The target is an HPt domain-containing protein from Thioclava sp. SK-1, possibly just one domain of it. The site is a helical surface with both hydrophobic and charged side chains, and the binder is a 116-residue nanobody.

Target sequence: MRCEETVRIDSDRIVALYSQMGQHAAERLMSKAIEDLAVQMVAVDVAIREGRQEAFGRAIDTLIPLATQVGMSKLVRIAQDLRAAVAAQDAVARDALLARLVRIGDRSLSEVWGIQDMSL

Starting nanobody: EVQLVESGGGLVQAGGSLRLSCAASGSIAGSALVGWYRQAPGKQRVVVASITYFGLTFYSNSVKGRFTISRDNAKNTVYLQMNSLKPEDTAVYYCWLLDVNGQRYWGQGTQVTVSS

Backbone model:
Amino acid sequence: MRCEETVRIDSDRIVALYSQMGQHAAERLMSKAIEDLAVQMVAVDVAIREGRQEAFGRAIDTLIPLATQVGMSKLVRIAQDLRAAVAAQDAVARDALLARLVRIGDRSLSEVWGIQDMSL
Amino acid sequence: EVQLVESGGGLVQAGGSLRLSCAASGSIAGSALVGWYRQAPGKQRVVVASITYFGLTFYSNSVKGRFTISRDNAKNTVYLQMNSLKPEDTAVYYCWLLDVNGQRYWGQGTQVTVSS
Repeated sequence: MRCEETVRIDSDRIVALYSQMGQHAAERLMSKAIEDLAVQMVAVDVAIREGRQEAFGRAIDTLIPLATQVGMSKLVRIAQDLRAAVAAQDAVARDALLARLVRIGDRSLSEVWGIQDMSL
Repeated sequence: EVQLVESGGGLVQAGGSLRLSCAASGSIAGSALVGWYRQAPGKQRVVVASITYFGLTFYSNSVKGRFTISRDNAKNTVYLQMNSLKPEDTAVYYCWLLDVNGQRYWGQGTQVTVSS
């Protein structure tokens, strides 16, 4: 899979978190958020595949704050659009937005790893 | 509960290759993340490579182009092919898995030593 889209990470949120908590605490919080995000990405995909509306709602509404916390603004926008497409019962938009969510979500996790691997 | 058992570590000369295996007692196909970390003497445990639920692979900059992660879901096994090994790759390598409930599992570790 190739991702042609750029991802944007709001580094100001990340820097503020490190300043507020110190490096070790911020790293643990970021690692937890990344892991929770990865779990919610699976939950969104499974809920759509299984047609589980309430499970989808819980997963997407958990995903959005997690993505916001780690500065994944593009992922947040895609997740919001996916939520709207599901609410509108627009299966074509839903399927396209899910595929985009997966591509951008995996790329966004990659970018946050790179930030943690290098000092801010 | 998932148990992870690494194998394939050992002593190798610089420039050589090793293949690590990690056997899981549970399904890795359903996990959110699976991968490899390493810990060099006196250093923190750091990520080496991972595979997402969706099959995308990820490498730290220090190993890109030399290491390849793969998985065999039918065998519940994750592999790390390590080529062009350098003395700085010397570490204990840990298999790691995050399940869909957010639970982390670690293997016991396997030693990789690269002599100059």

All structures and binding changes here are computed, and none is confirmed by measurement. Numbering is sequential along each chain, with no antibody scheme applied. Mutations are always in the nanobody, and each mutant is built on and compared with the reference, the best design so far.

Initially, CDR1 lies against target Ala38 and Val39. CDR2 stretches from target Met41 and Val42 across Asp106 to Trp113. CDR3 covers target Glu35, Val39 and Val42, its Arg104 forming a salt bridge with Glu35.

Gly30Asn + Val100Ile — predicted call: better. In CDR3, valine touches only target Val42, while isoleucine also reaches Ala43 and Val46, plausibly burying more hydrophobic surface. In CDR1, Asn30 grazes target Val42, Val46 and Arg49, where glycine had no steady contact. Binder Tyr53 gains a hydrogen bond to target Asp45. The pair shares the credit and becomes the reference.

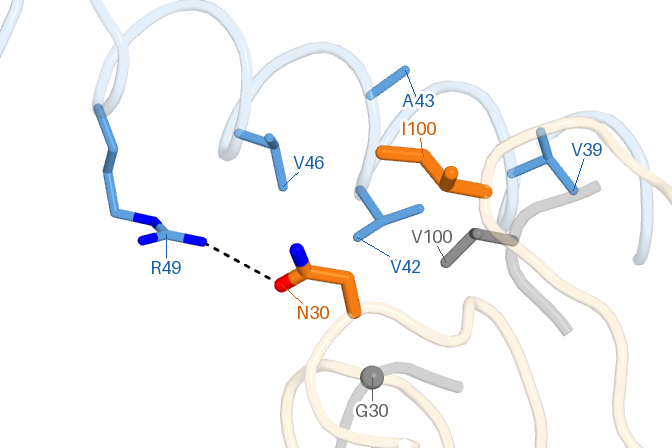
Gly30Asn + Val100Ile near target Val42, Ala43, Val46 and Arg49, with old side chains gray, new ones orange and target residues blue. Dashes in these pictures mark polar contacts in a single prediction; some don't hold up in repeat predictions, and the text doesn't count them.

With Asn30Ser + Asp99Tyr, binding is expected to decrease. Serine gives up asparagine's light contacts, and CDR3 Tyr99 only brushes target Val39, as aspartate did. Binder Tyr53 loses target Asp45, and binder Ala32 loses target Ala38. The reference stands.

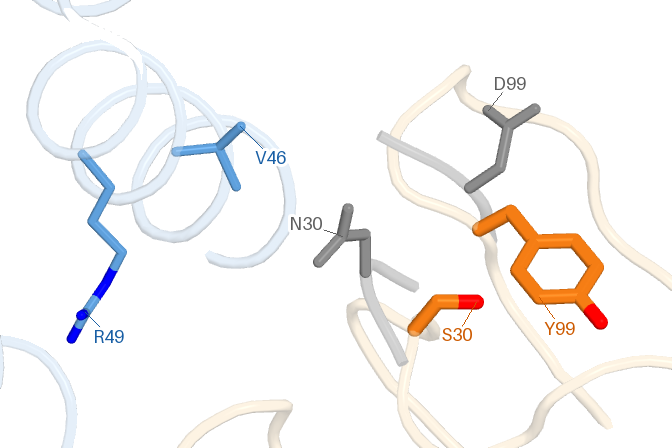
Asn30Ser + Asp99Tyr, shown with target Val46 and Arg49.

Thr52Leu + Ile100Phe is predicted to strongly disfavor complex formation. Leu52 in CDR2 adds target Asp106 and Leu109 to threonine's contact with Trp113, but Phe100 retains only target Val42, and the nanobody shifts. Either larger side chain may be a poor fit, and neither is kept.

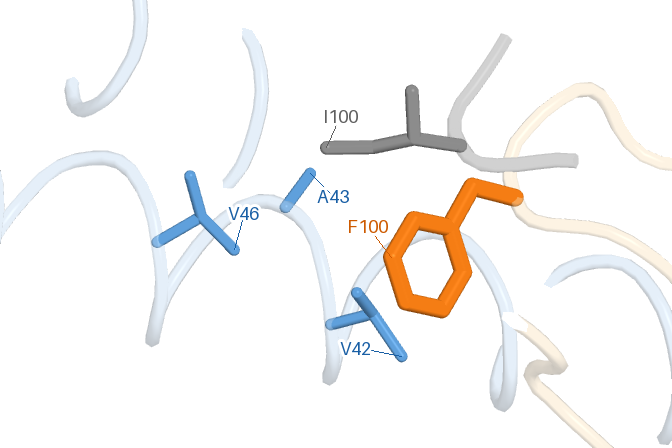
Ile100Phe beside target Val42, Ala43 and Val46.

Phe58Met — predicted call: better. Both side chains rest on target Trp113 from CDR2. With methionine, binder framework Val47 also meets Trp113, and the backbone of binder Tyr59 hydrogen-bonds to it. A flexible chain may let these neighbors settle around the indole. This mutant becomes the reference.

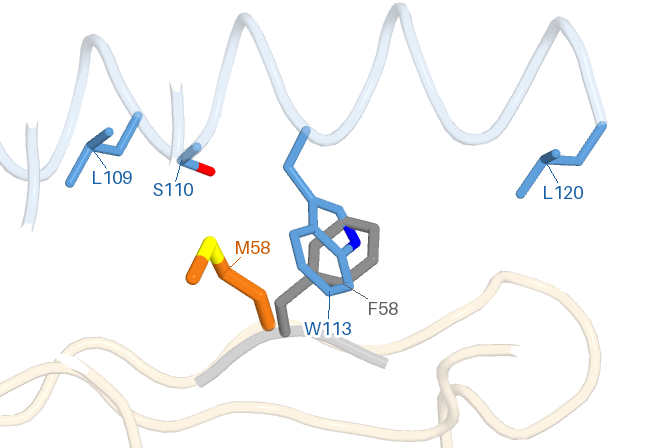
Phe58Met with target Leu109, Ser110, Trp113 and Leu120.

With Asn30Phe + Leu33Thr, binding is expected to fall sharply. Phe30 sits against target Val46, but in CDR1 the shorter, polar Thr33 only skims target Ala38, whereas leucine covered both it and Glu35. Binder Tyr59 and framework Asn61 lose their hydrogen bonds to target Trp113 and Asp117, suggesting a disturbance across the interface. Both mutations are dropped.

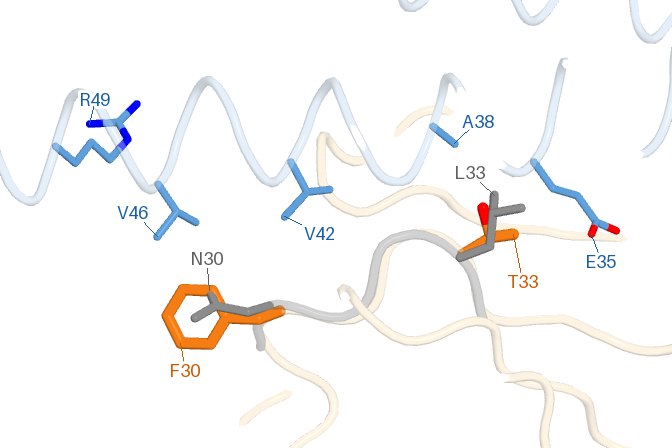
Asn30Phe + Leu33Thr with target Glu35, Ala38, Val42, Val46 and Arg49.

Gly102Ser likely leaves complex formation unaffected. This CDR3 position only grazes target Val39 with either residue, so the hydroxyl seems to add nothing. Glycine stays.

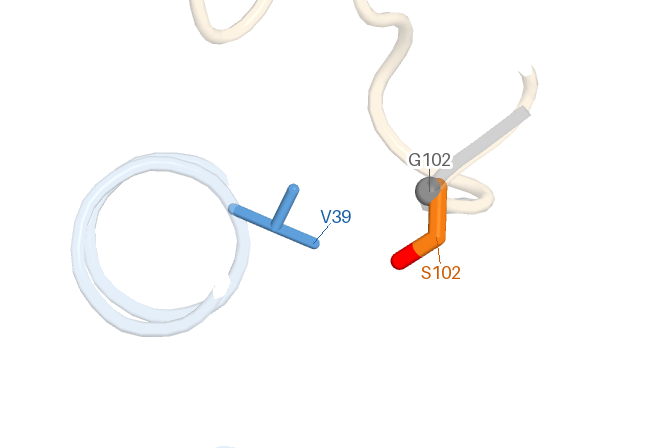
Gly102Ser beside target Val39.

Asn30Gly + Leu98Glu — predicted call: far worse. No reliable bound arrangement emerges, so the new contacts are unknown. In the reference, CDR3 Leu98 lies against target Glu35 and Val39. Glutamate would replace that hydrophobic contact with a negative charge near an acid, a plausible cause, though Asn30 is removed too. The mutant is discarded.

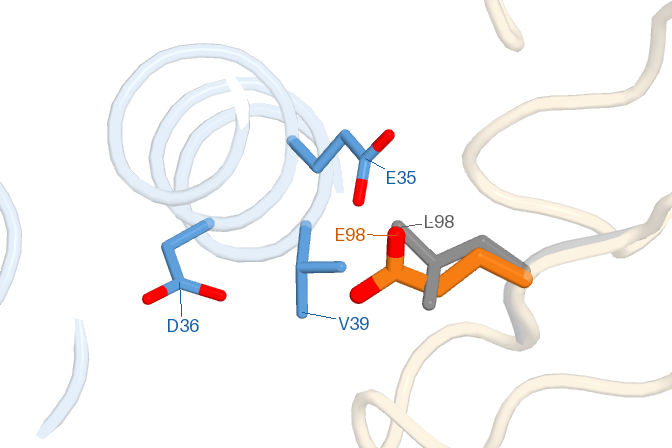
Leu98Glu with target Glu35, Asp36 and Val39.

With Leu33Trp + Tyr53Glu, binding is expected to drop steeply. Tryptophan leaves leucine's partners for target Ile34, Leu109, Trp113 and Met118, and the nanobody moves, suggesting excess bulk. In CDR2, Glu53 keeps target Val42 but loses tyrosine's hydrogen bonds to Asp45 and Arg49, and Asp45 may repel it. Binder Asn61 releases target Asp117. The reference stands.

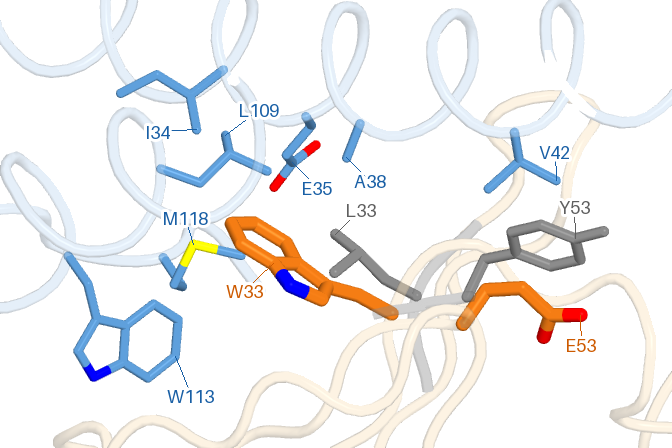
Leu33Trp + Tyr53Glu with target Ile34, Glu35, Ala38, Val42, Leu109, Trp113 and Met118.

Leu98Asn likely disfavors complex formation. Leucine's close fit against target Glu35 and Val39 dwindles to a light touch. Even an uncharged polar group appears to be a poor substitute for hydrocarbon here, so leucine stays.

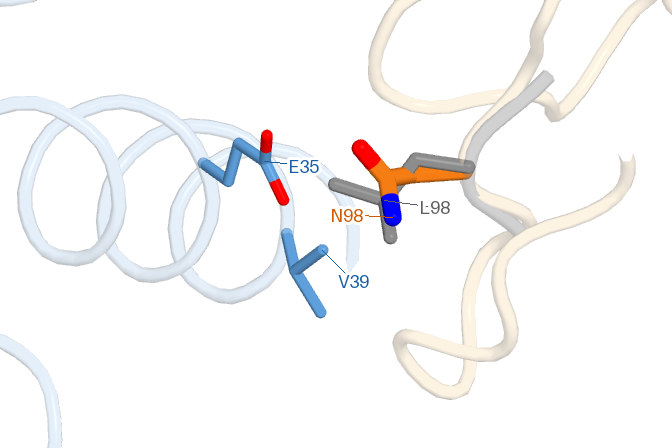
Leu98Asn beside target Glu35 and Val39.

Asn30Ser + Leu56Gly — predicted call: no difference. Ser30 has no steady partner. In CDR2, Gly56 trades leucine's packing on target Asp106 and Ser110 for a backbone hydrogen bond to Asp106, which binder Thr52 now also bonds. These gains may offset the hydrogen bonds lost from binder Tyr53 and Tyr59. The reference is unchanged.

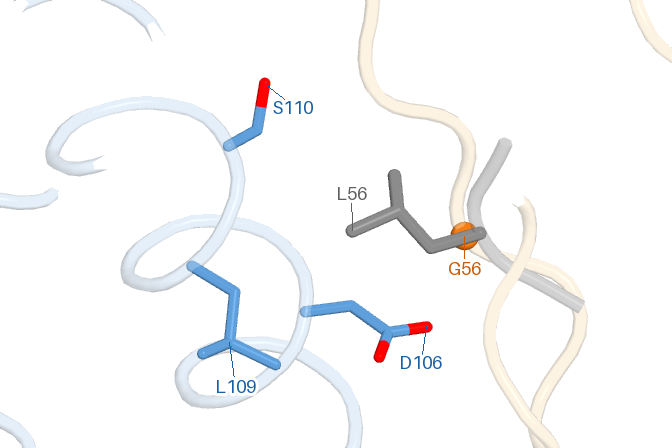
Leu56Gly with target Asp106, Leu109 and Ser110.

With Leu56Thr, binding is expected to stay level. Threonine loses target Ser110 but touches and hydrogen-bonds to target Asp106, as binder Thr52 now does. Polar contact seems to compensate for leucine's larger surface. Leucine is retained.

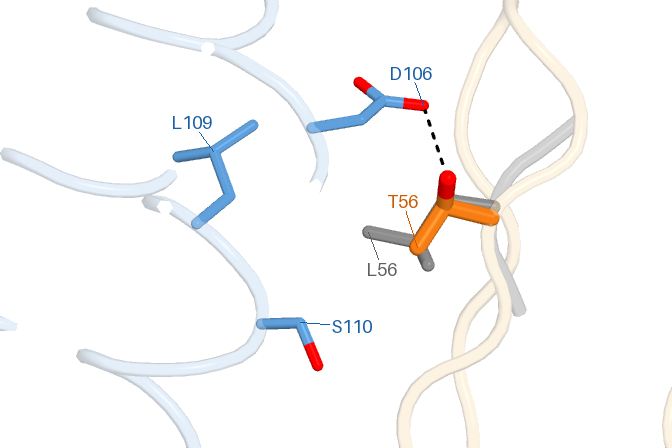
Leu56Thr with target Asp106, Leu109 and Ser110.

Gly102Ala likely makes no difference to complex formation. Like glycine, alanine only brushes target Val39, consistent with a position at the rim. It is not adopted.

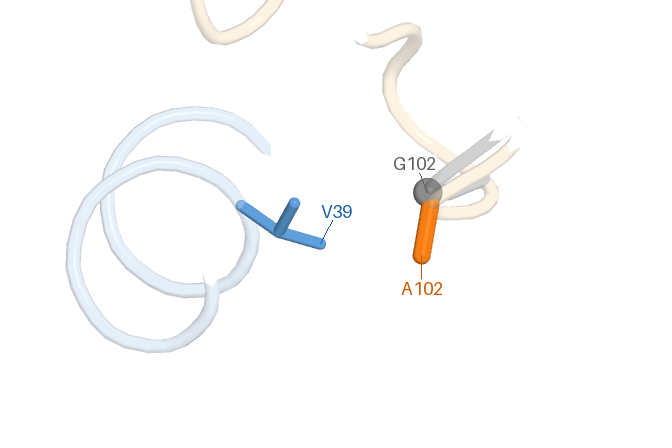
Gly102Ala beside target Val39.

Phe54Leu + Leu98His — predicted call: far worse. In CDR2, phenylalanine spans target Met41, Asp45 and Val102, while leucine reaches only Val102. His98 keeps target Glu35 and Val39 and adds a hydrogen bond to Glu35, apparently too little compensation. Lost aromatic coverage, added polarity at 98, or both could be responsible. Neither mutation is kept.

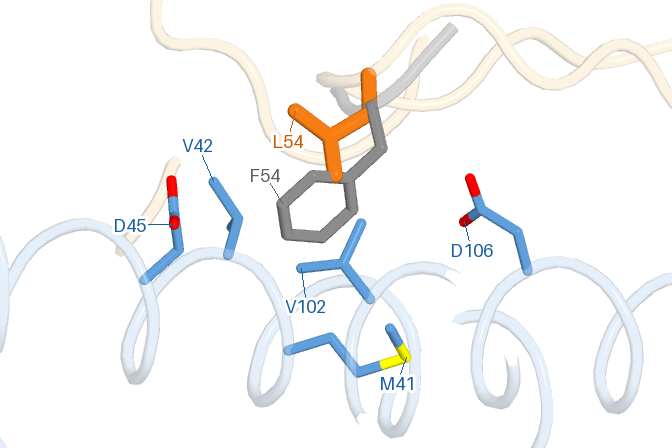
Phe54Leu with target Met41, Val42, Asp45, Val102 and Asp106.

With Tyr53Ala + Trp96Ser, binding is expected to increase. Ala53 keeps target Val42 but gives up the hydrogen bonds to Asp45 and Arg49, and CDR3 Ser96 loses tryptophan's contact with target Glu35. Meanwhile, binder Asn30 settles on target Val46, binder Phe54 gains target Val42, and binder Thr52 bonds to target Asp106. Removing bulk may let the loops seat better, though neither mutation is tested alone. This becomes the reference.

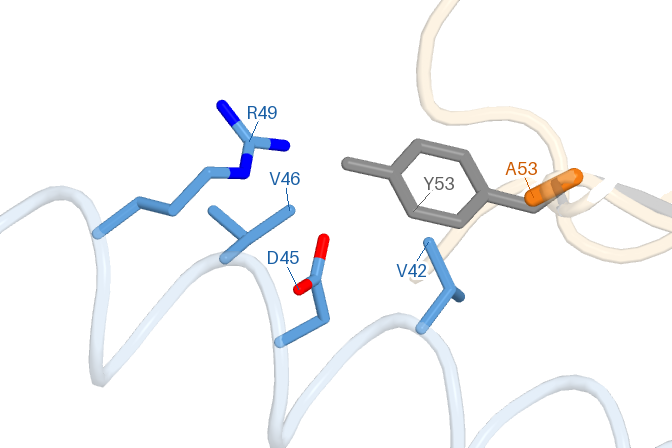
Tyr53Ala with target Val42, Asp45, Val46 and Arg49.

Leu33Ile + Gly102Asp likely disfavors complex formation. Isoleucine retains target Glu35 and Ala38. Asp102 forms a salt bridge with target Lys32 but also approaches target Asp36, where repulsion may cancel the benefit. In CDR2, Ser50, Thr52 and Ala53 lose contacts. The reference stands.

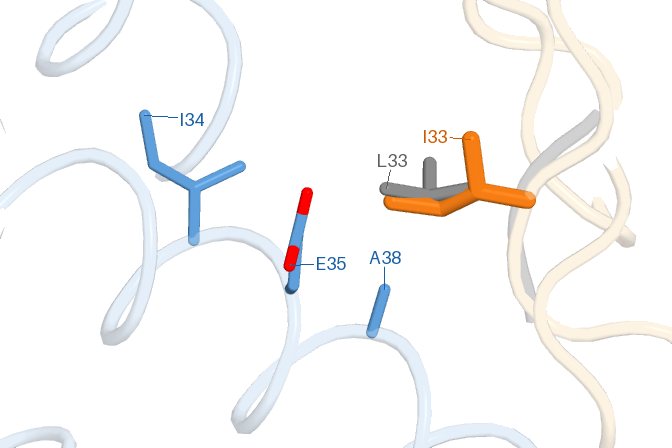
Leu33Ile with target Ile34, Glu35 and Ala38.

Leu56Gly + Met58Ile — predicted call: worse. Gly56 again swaps side-chain packing for a backbone bond to target Asp106. Ile58 adds target Leu109 and Ser110 to Trp113, yet binder Ser50, Ala53 and Phe54 each lose a partner. Gly56 was tolerated earlier, so the branched isoleucine is suspect, although the background differs. Both are dropped.

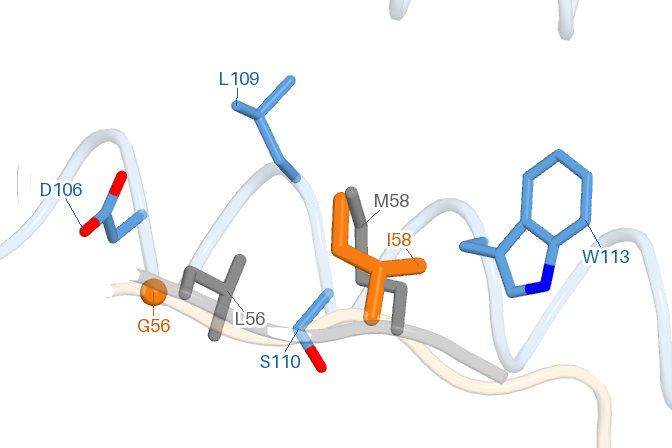
Leu56Gly + Met58Ile with target Asp106, Leu109, Ser110 and Trp113.

The best design carries Gly30Asn + Tyr53Ala + Phe58Met + Trp96Ser + Val100Ile. It is predicted to bind far better than the start, and its interface is modelled with confidence.

Final nanobody: EVQLVESGGGLVQAGGSLRLSCAASGSIANSALVGWYRQAPGKQRVVVASITAFGLTMYSNSVKGRFTISRDNAKNTVYLQMNSLKPEDTAVYYCSLLDINGQRYWGQGTQVTVSS

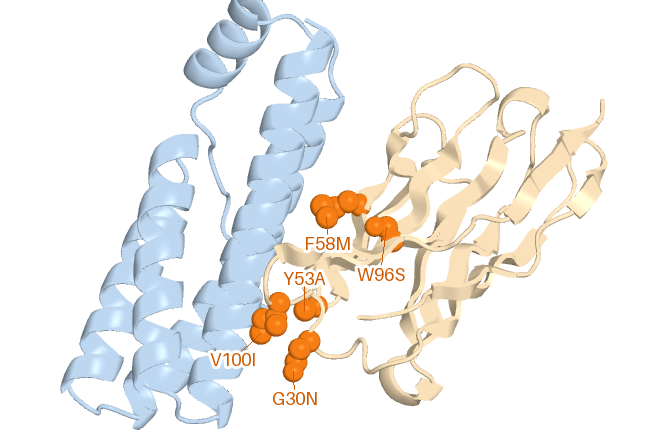
The final complex, with the target pale blue, the nanobody pale orange and side chains that differ from the start as orange spheres.

For this target, the predictions favor fitted hydrophobic contacts bordered by polar ones. Binder Leu33 and Leu98 cover target Glu35, Ala38 and Val39, with binder Arg104 supplying a salt bridge. Binder Ile100 fits target Val42, Ala43 and Val46, aromatic Phe54 spans target Met41 to Asp106, and flexible Met58 suits target Trp113. Hydrogen bonds run from binder Asn30, Thr52, Tyr59 and Asn61 to target Arg49, Asp106, Trp113 and Asp117, respectively.

Small residues at binder positions 53 and 96 are favored together, position 56 accepts leucine or threonine, and 102 tolerates small neutral residues. The predictions argue against polar replacements for Leu98 and, less certainly because the evidence comes from paired mutations, against extra bulk at 33, 52 or 100, a smaller residue at 54, and acids facing the target's acids. Added contacts at one position are no guarantee of stronger predicted binding when neighbors lose theirs.